# Substitutions in an antibody Fv against thioredoxin

A tryptophan sits just ahead of the two active-site cysteines of thioredoxin, a small redox protein. In this target, from Betaproteobacteria, its broad ring lay within the modelled binding site of an antibody Fv, among loops and a helix bearing both acidic and basic side chains.

Target sequence: MDSPPLHLICLCAAWCGTCRDYAAVMDALRAEFPALRFSWVDVEDQADLVDPVDINDFPTLLITRDGQPVFFGILRPQADALRRLIQSQLADMPAPLTDADAVGLAQRLRDLL

Starting Fv: VH: QVQLLESGAELARPGASVKLSCKASGYTFTDYEMQWVRQRPGQGLEWIGAIDPKRGKTRYSQKFKGKATLTADTSSSTASMQLSSLASEDSAVYYCARIFGRDQYWGQGTSVTVSS VL: DIQMTQSPSSLSASLGGKVTITCKANQDIYYKLAWYQHKPGKGPRLLIYYADNRASGISSRFSGSGSGRDYSFSISNLEPEDAATYYCLQESIKSVTFGGGTKLEIK

Folding the sequences together gives this model.
Amino acid sequence: MDSPPLHLICLCAAWCGTCRDYAAVMDALRAEFPALRFSWVDVEDQADLVDPVDINDFPTLLITRDGQPVFFGILRPQADALRRLIQSQLADMPAPLTDADAVGLAQRLRDLL
Amino acid sequence: QVQLLESGAELARPGASVKLSCKASGYTFTDYEMQWVRQRPGQGLEWIGAIDPKRGKTRYSQKFKGKATLTADTSSSTASMQLSSLASEDSAVYYCARIFGRDQYWGQGTSVTVSS
Amino acid sequence: DIQMTQSPSSLSASLGGKVTITCKANQDIYYKLAWYQHKPGKGPRLLIYYADNRASGISSRFSGSGSGRDYSFSISNLEPEDAATYYCLQESIKSVTFGGGTKLEIK
Repeated sequence: MDSPPLHLICLCAAWCGTCRDYAAVMDALRAEFPALRFSWVDVEDQADLVDPVDINDFPTLLITRDGQPVFFGILRPQADALRRLIQSQLADMPAPLTDADAVGLAQRLRDLL
Repeated sequence: QVQLLESGAELARPGASVKLSCKASGYTFTDYEMQWVRQRPGQGLEWIGAIDPKRGKTRYSQKFKGKATLTADTSSSTASMQLSSLASEDSAVYYCARIFGRDQYWGQGTSVTVSS
Repeated sequence: DIQMTQSPSSLSASLGGKVTITCKANQDIYYKLAWYQHKPGKGPRLLIYYADNRASGISSRFSGSGSGRDYSFSISNLEPEDAATYYCLQESIKSVTFGGGTKLEIK
């Protein structure tokens, strides 16, 4: 099976200082995992796609495999934390989430990304 | 070097309005939210609100909705706060700040005194 | 708005000692908590960000910890310059809240 790699989608807003610190984390991990897709979604710019979901805080990470959400949660802006999450997702290949918010968001962002 | 330079002390009468300013330098003004904080005499720090200078979008503490109005002028890299309907409890030192994360900066504070 | 309960409101300690200050939130604030030192006539000074990271130039005598709703801050080997008021601060997309502050006196 030649499935696409994980897609890591960071939901953030420019006005959030924590999101700024996370940009460097994303860049480092992008260099470390060149086979994976990394995307940044500004929730203010994409409000129509994101507003149906109650985002608790920033940064929030959505990881998809084959367009299906496999992780949806708040991410500490720390390279080791993101690395461990990526490695776990690659090794364990967990079943897709069934949470309606995560599923709907992944569907809407797939059309955008 | 990042600097936040606040406007000078204000003396006002009850019911009046004042406008405080905060001029930013040493960084890209539109890349970061600007925060406003006050400290009344003998009291702790209180968050007032914040503005995203790029979009002009604001967030306010519930306590300060209707009291404070935040604006930003990107051409002069200046954030401003207007305080309306001043009362004696609004006498305080007011700070602008760029906070959260590892890189944080504060203005020197602006004293506002409300007296009849 | 998120409520932050900081304890104690004041304390007194001896040079060379250790103090611990706590902040409790009324909901999960994850890791998004900072600790500030504030002295009269000066702007607040960042000591700890993201619950447990020391800011640039801050002595290892200062430390933070915690997660979820419960956070702690400690100063070891107290020095005279540590006399100040200390605040926790939380930031979320819903609100930003300071704790009530802790006035530290060095006896």

All structures and changes in binding described here were predicted by computation, and none was measured. Numbering is sequential along each chain. Antibody residues are marked heavy or light, and unmarked residues belong to the target. Each step was made on the running best and compared with it.

## Step 1: heavy I99E

Heavy I99, in CDR-H3, had no lasting contact with the target. Glutamate left predicted affinity about the same and was not kept. It formed a salt bridge with R20, but heavy R102 lost its backbone hydrogen bond to D21, so gain and loss may have cancelled.

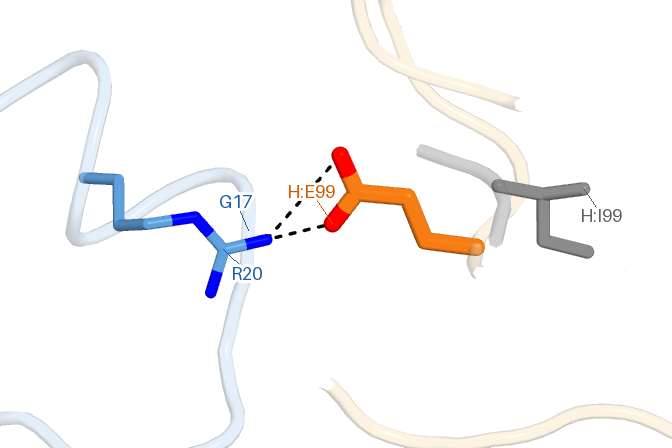
Heavy I99E, with the old side chain in gray, the new one in orange, and target G17 and R20 in blue. In every panel, a dashed line is a polar contact in that particular model; the description keeps to bonds found in a majority of the models.

## Step 2: light E91H

Light E91, in CDR-L3, grazed T18 and D57. With histidine, predicted affinity increased, giving a new running best. The histidine only brushed T18, and light Y31 and light Y50 lost some contacts, so added contact did not explain the gain. Removing a negative charge near D57 may have relieved repulsion.

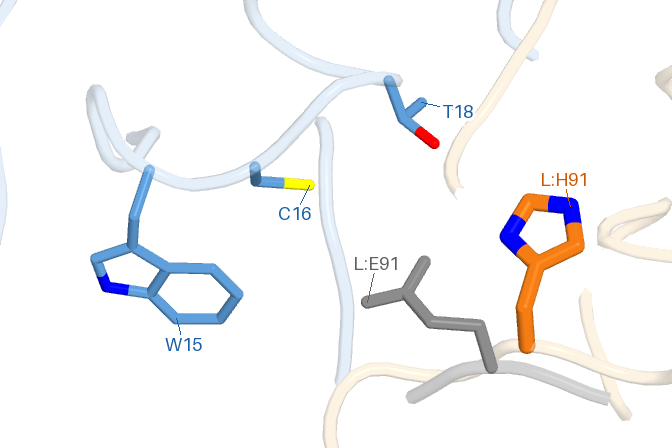
Light E91H with target W15, C16 and T18.

## Step 3: heavy Y32D

The ring of heavy Y32, in CDR-H1, rested against G17 and R20. Aspartate increased predicted affinity and was carried forward. It took over the salt bridge to R20 from heavy D31, while the positive heavy R98 came close to that arginine. Since one bridge merely replaced another, the benefit may have come from fitting a smaller polar residue here.

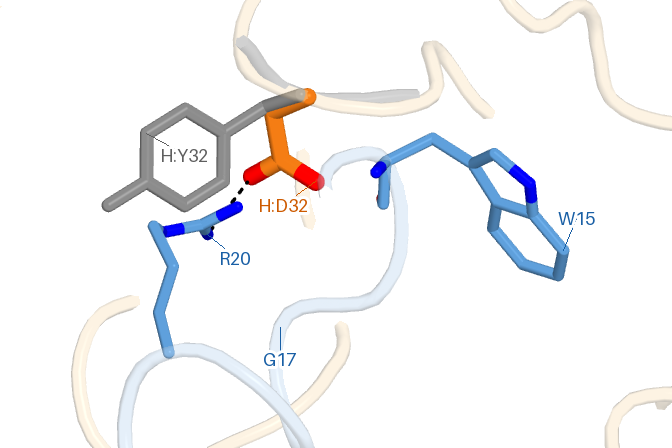
Heavy Y32D with target W15, G17 and R20.

## Step 4: light Y31Q/I93K

Light Y31, in CDR-L1, lay against R76. Light I93, in CDR-L3, nestled among W15, N56, D57 and F58, with a backbone hydrogen bond to D57. Predicted affinity decreased sharply, and the pair was discarded. Glutamine hydrogen-bonded to R76, but lysine lost the packing against W15 and F58. That lost hydrophobic contact was a likely cause, although the substitutions were not separated.

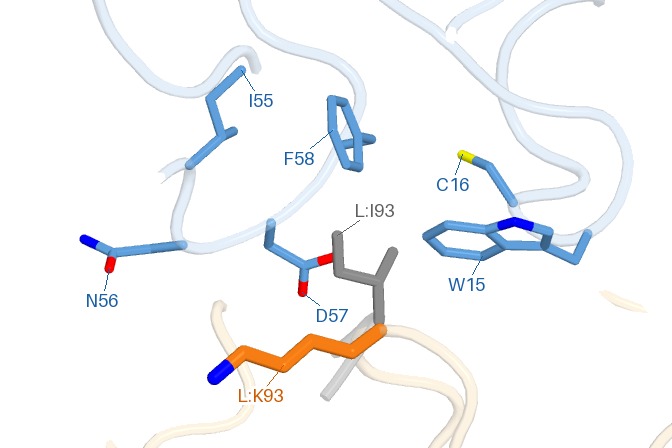
Light I93K with target W15, N56, D57 and F58.

## Step 5: light S92K/I93V

Light S92 only skimmed D57, whereas light I93 filled the patch around W15 and F58. Replacing both brought a large decrease in predicted affinity, and neither substitution was kept. Lysine made glancing contact with N56 and D57, valine held no stable contact, and the Fv shifted. Valine may have been too short, though the lysine could also have contributed.

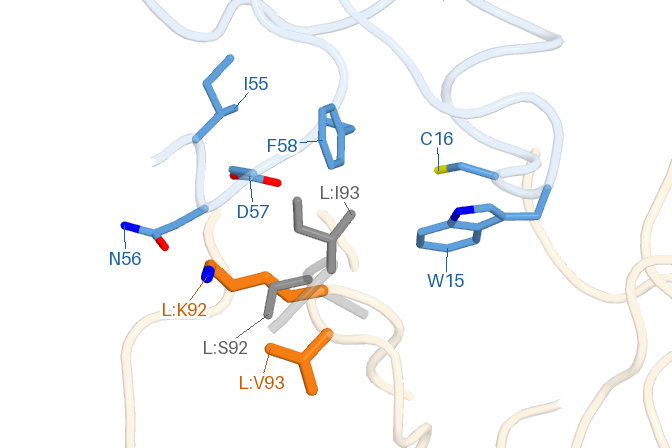
Light S92K/I93V with target W15, N56, D57 and F58.

## Step 6: light Y30S/Y31F

In CDR-L1, light Y30 covered I74 and light Y31 touched R76. Predicted affinity decreased greatly, so the running best stood. Phenylalanine reached T18 and the stretch from I74 to P77, but serine lost I74, and light K32 came away from T18. The wider packing apparently could not compensate, perhaps because the ring at light position 30 mattered more.

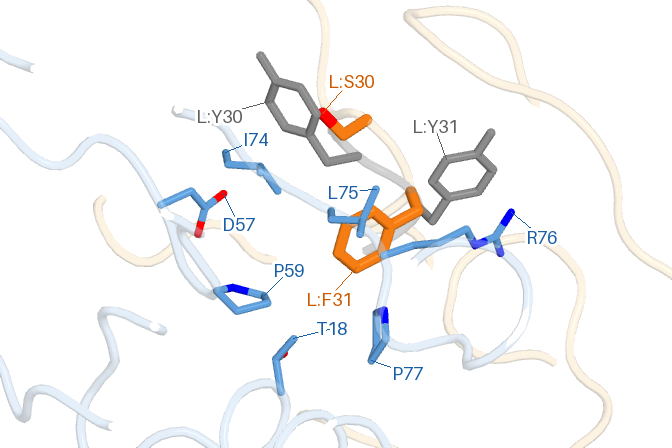
Light Y30S/Y31F with target T18, I74, L75, R76 and P77.

## Step 7: heavy R55N / light S92D

Heavy R55, in CDR-H2, lay along E44 and formed a salt bridge with D45, while light S92 brushed D57. The pair was rejected after a steep decrease in predicted affinity. No reliable bound arrangement emerged, leaving the new contacts unknown. Removing a positive charge and adding a negative one, each near target acids, could both have hurt.

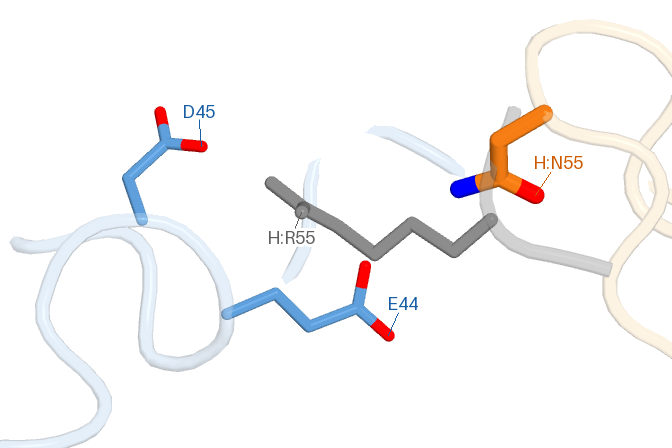
Heavy R55N with target E44 and D45.

## Step 8: heavy R55F

Here heavy R55, the partner of E44 and D45, was replaced alone. Predicted affinity decreased sharply, and arginine stayed. Phenylalanine still touched E44 but could not pair with D45, which bridged to heavy K54 instead. This acidic patch seemed to need a positive charge at heavy position 55 itself.

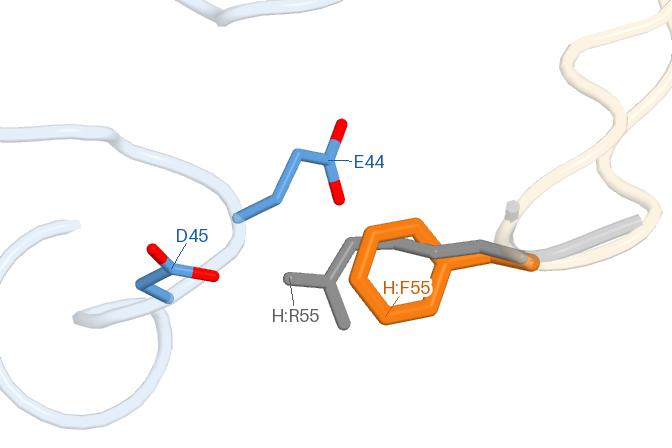
Heavy R55F with target E44 and D45.

## Step 9: heavy D31P / light Y31N

Heavy D31 retained a backbone hydrogen bond to R20, and light Y31 leaned on R76. Together the substitutions increased predicted affinity, and both entered the running best. Proline packed against A14, and asparagine kept contact with R76. Light D52 traded its R76 salt bridge for a hydrogen bond to Q78, light Y50 gained a backbone hydrogen bond to Q78, and light K32 reached P77. A closer fit along this loop may explain the gain, which could not be assigned to either substitution.

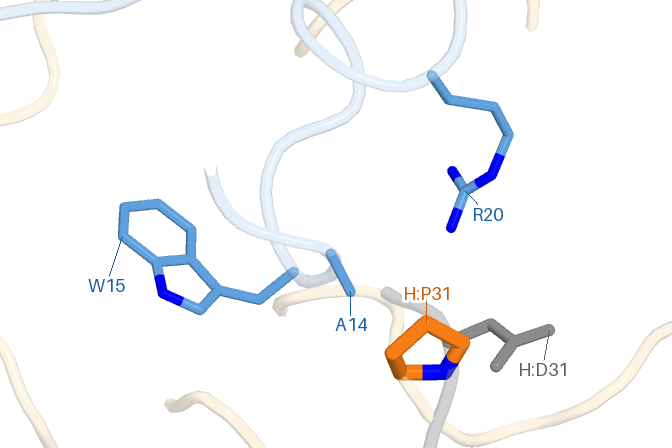
Heavy D31P with target A14, W15 and R20.

## Step 10: light Y50N/K94H

Light Y50, in CDR-L2, packed against T18, D21 and P77, and hydrogen-bonded to D21 and Q78. Light K94, in CDR-L3, paired with D54 and touched N56. A large decrease in predicted affinity ruled the variant out. It could not be placed on the target with confidence, and losing either the ring or the charge might have been responsible.

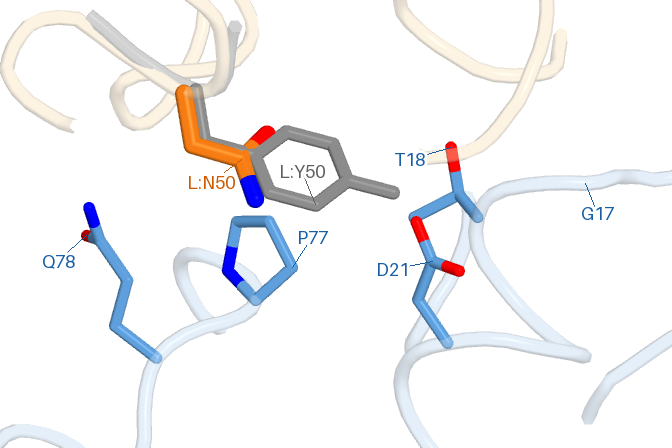
Light Y50N, laid onto the earlier design's pose, with target T18, D21, P77 and Q78.

## Step 11: light Y50N

The same tyrosine, spanning T18, D21 and P77, was next replaced with light K94 intact. Predicted affinity again decreased greatly, and tyrosine was retained. Once more there was no dependable pose, so this substitution sufficed for a large loss. Asparagine was probably too small to supply both the packing and the bond to D21.

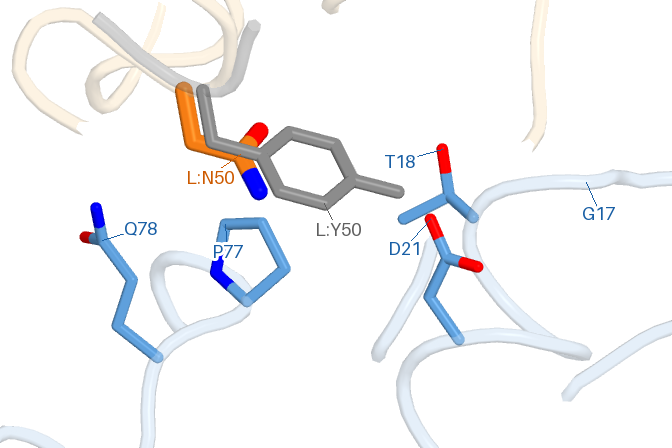
Light Y50N alone, superimposed on the earlier design's pose, with target T18, D21, P77 and Q78.

## Step 12: heavy R102Y / light Y30E

Heavy R102, in CDR-H3, met D21 through packing and a backbone hydrogen bond, and light Y30 rested on I74. The substitutions decreased predicted affinity steeply and were dropped. The modelled complex was too uncertain to interpret. Losing a positive charge near D21 and setting a carboxylate beside hydrophobic I74 were both plausible causes.

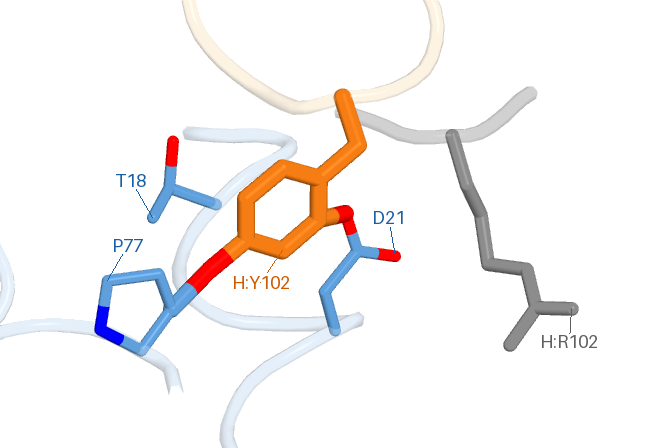
Heavy R102Y with target T18, D21 and P77.

## Step 13: heavy D32S

Heavy D32 held the salt bridge to R20. With serine, predicted affinity hardly moved, and aspartate remained. Serine only grazed W15 and R20, so the bridge appeared dispensable. This suggested that the earlier gain at this position owed more to removing tyrosine than to adding charge.

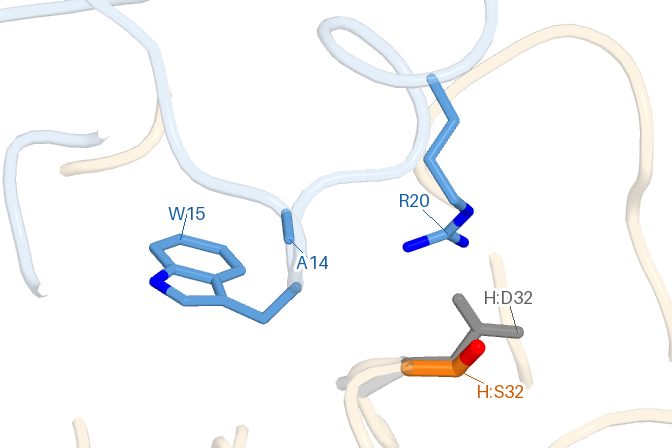
Heavy D32S with target A14, W15 and R20.

## Step 14: heavy R102K

Heavy R102, lying against D21, was exchanged for lysine. Predicted affinity held steady, leaving the running best unchanged. Lysine reproduced both the packing and the backbone hydrogen bond, presumably because it too is long and positively charged.

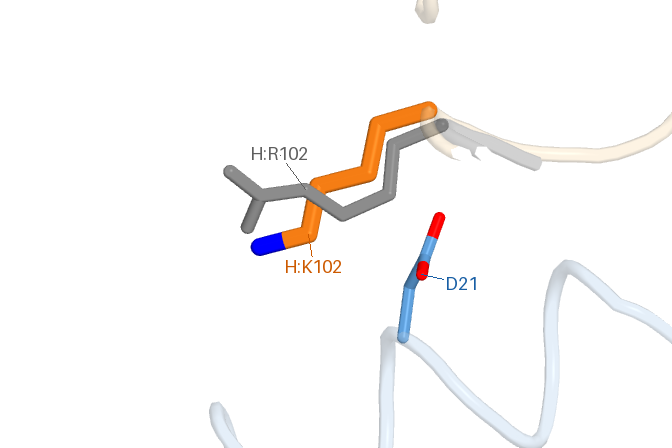
Heavy R102K with target D21.

## Step 15: heavy P31I

Heavy P31 sat against A14. Isoleucine made no clear difference to predicted affinity and was not adopted. The A14 contact gave way to a backbone hydrogen bond with R20, and heavy D32 also packed against R20. The proline ring therefore seemed not to be required.

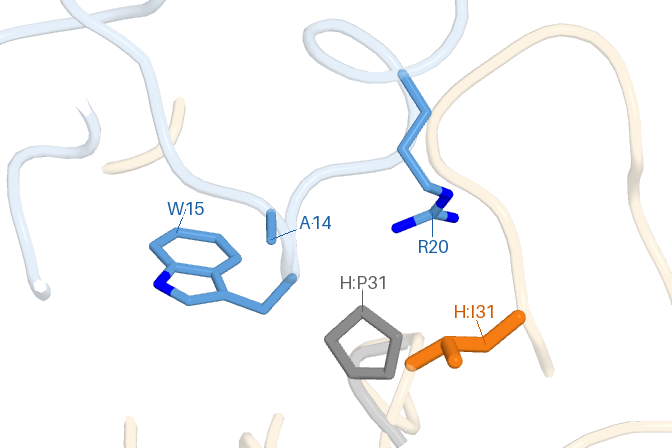
Heavy P31I with target A14, W15 and R20.

## Step 16: light S92G

Light S92 had only marginal contact with D57. Predicted affinity was essentially unchanged with glycine, so serine stayed. Glycine also skimmed D57, and light K32 gained packing there. The serine side chain probably contributed little.

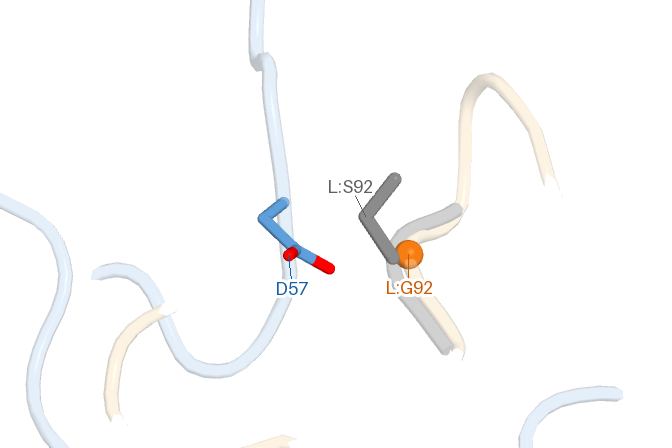
Light S92G with target D57.

## Step 17: light I93D

Light I93, seated among W15, N56, D57 and F58, was now replaced alone. Aspartate caused a large decrease in predicted affinity and was rejected. It scarcely reached W15, the Fv shifted, and heavy E33 and heavy D52 lost contacts with that tryptophan. A short, charged group probably suited neither the aromatic rings nor the acidic D57.

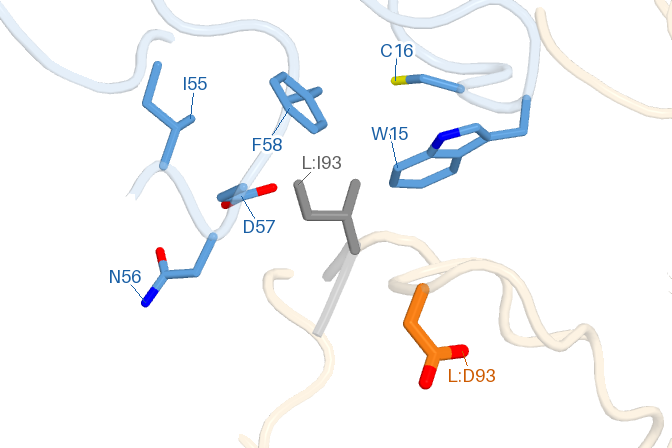
Light I93D with target W15, N56, D57 and F58.

## The final design and what the target favored

The best design came from step 9 and combined heavy D31P/Y32D with light Y31N/E91H. Its predicted affinity was greatly increased over the start, and its interface was modelled with confidence.

Final Fv: VH: QVQLLESGAELARPGASVKLSCKASGYTFTPDEMQWVRQRPGQGLEWIGAIDPKRGKTRYSQKFKGKATLTADTSSSTASMQLSSLASEDSAVYYCARIFGRDQYWGQGTSVTVSS VL: DIQMTQSPSSLSASLGGKVTITCKANQDIYNKLAWYQHKPGKGPRLLIYYADNRASGISSRFSGSGSGRDYSFSISNLEPEDAATYYCLQHSIKSVTFGGGTKLEIK

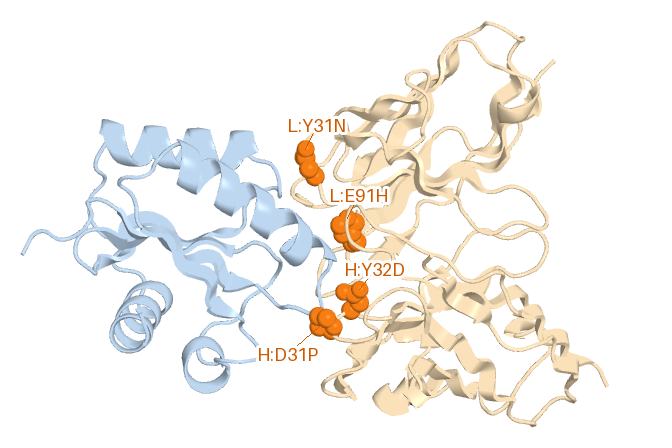
The final complex, with the target in pale blue, the Fv in pale orange, and side chains that differ from the start as orange spheres.

Single substitutions gave the clearest guidance. The predictions favored hydrophobic isoleucine at light 93 against W15 and F58, tyrosine at light 50 across T18, D21 and P77, and positively charged arginine at heavy 55 beside E44 and D45. Paired substitutions suggested, less firmly, keeping an aromatic ring at light 30 over I74. Heavy E33 and heavy D52 on W15, light K32 on D57, and light K94 on D54 also formed part of the interface but were not tested singly.

Elsewhere, the predictions favored histidine over glutamate at light 91 and a small polar residue at heavy 32. They accepted arginine or lysine at heavy 102, proline or isoleucine at heavy 31, and serine or glycine at light 92. They argued against putting charge into the aromatic patch, shrinking the tyrosine at light 50, or removing the positive charge facing D45.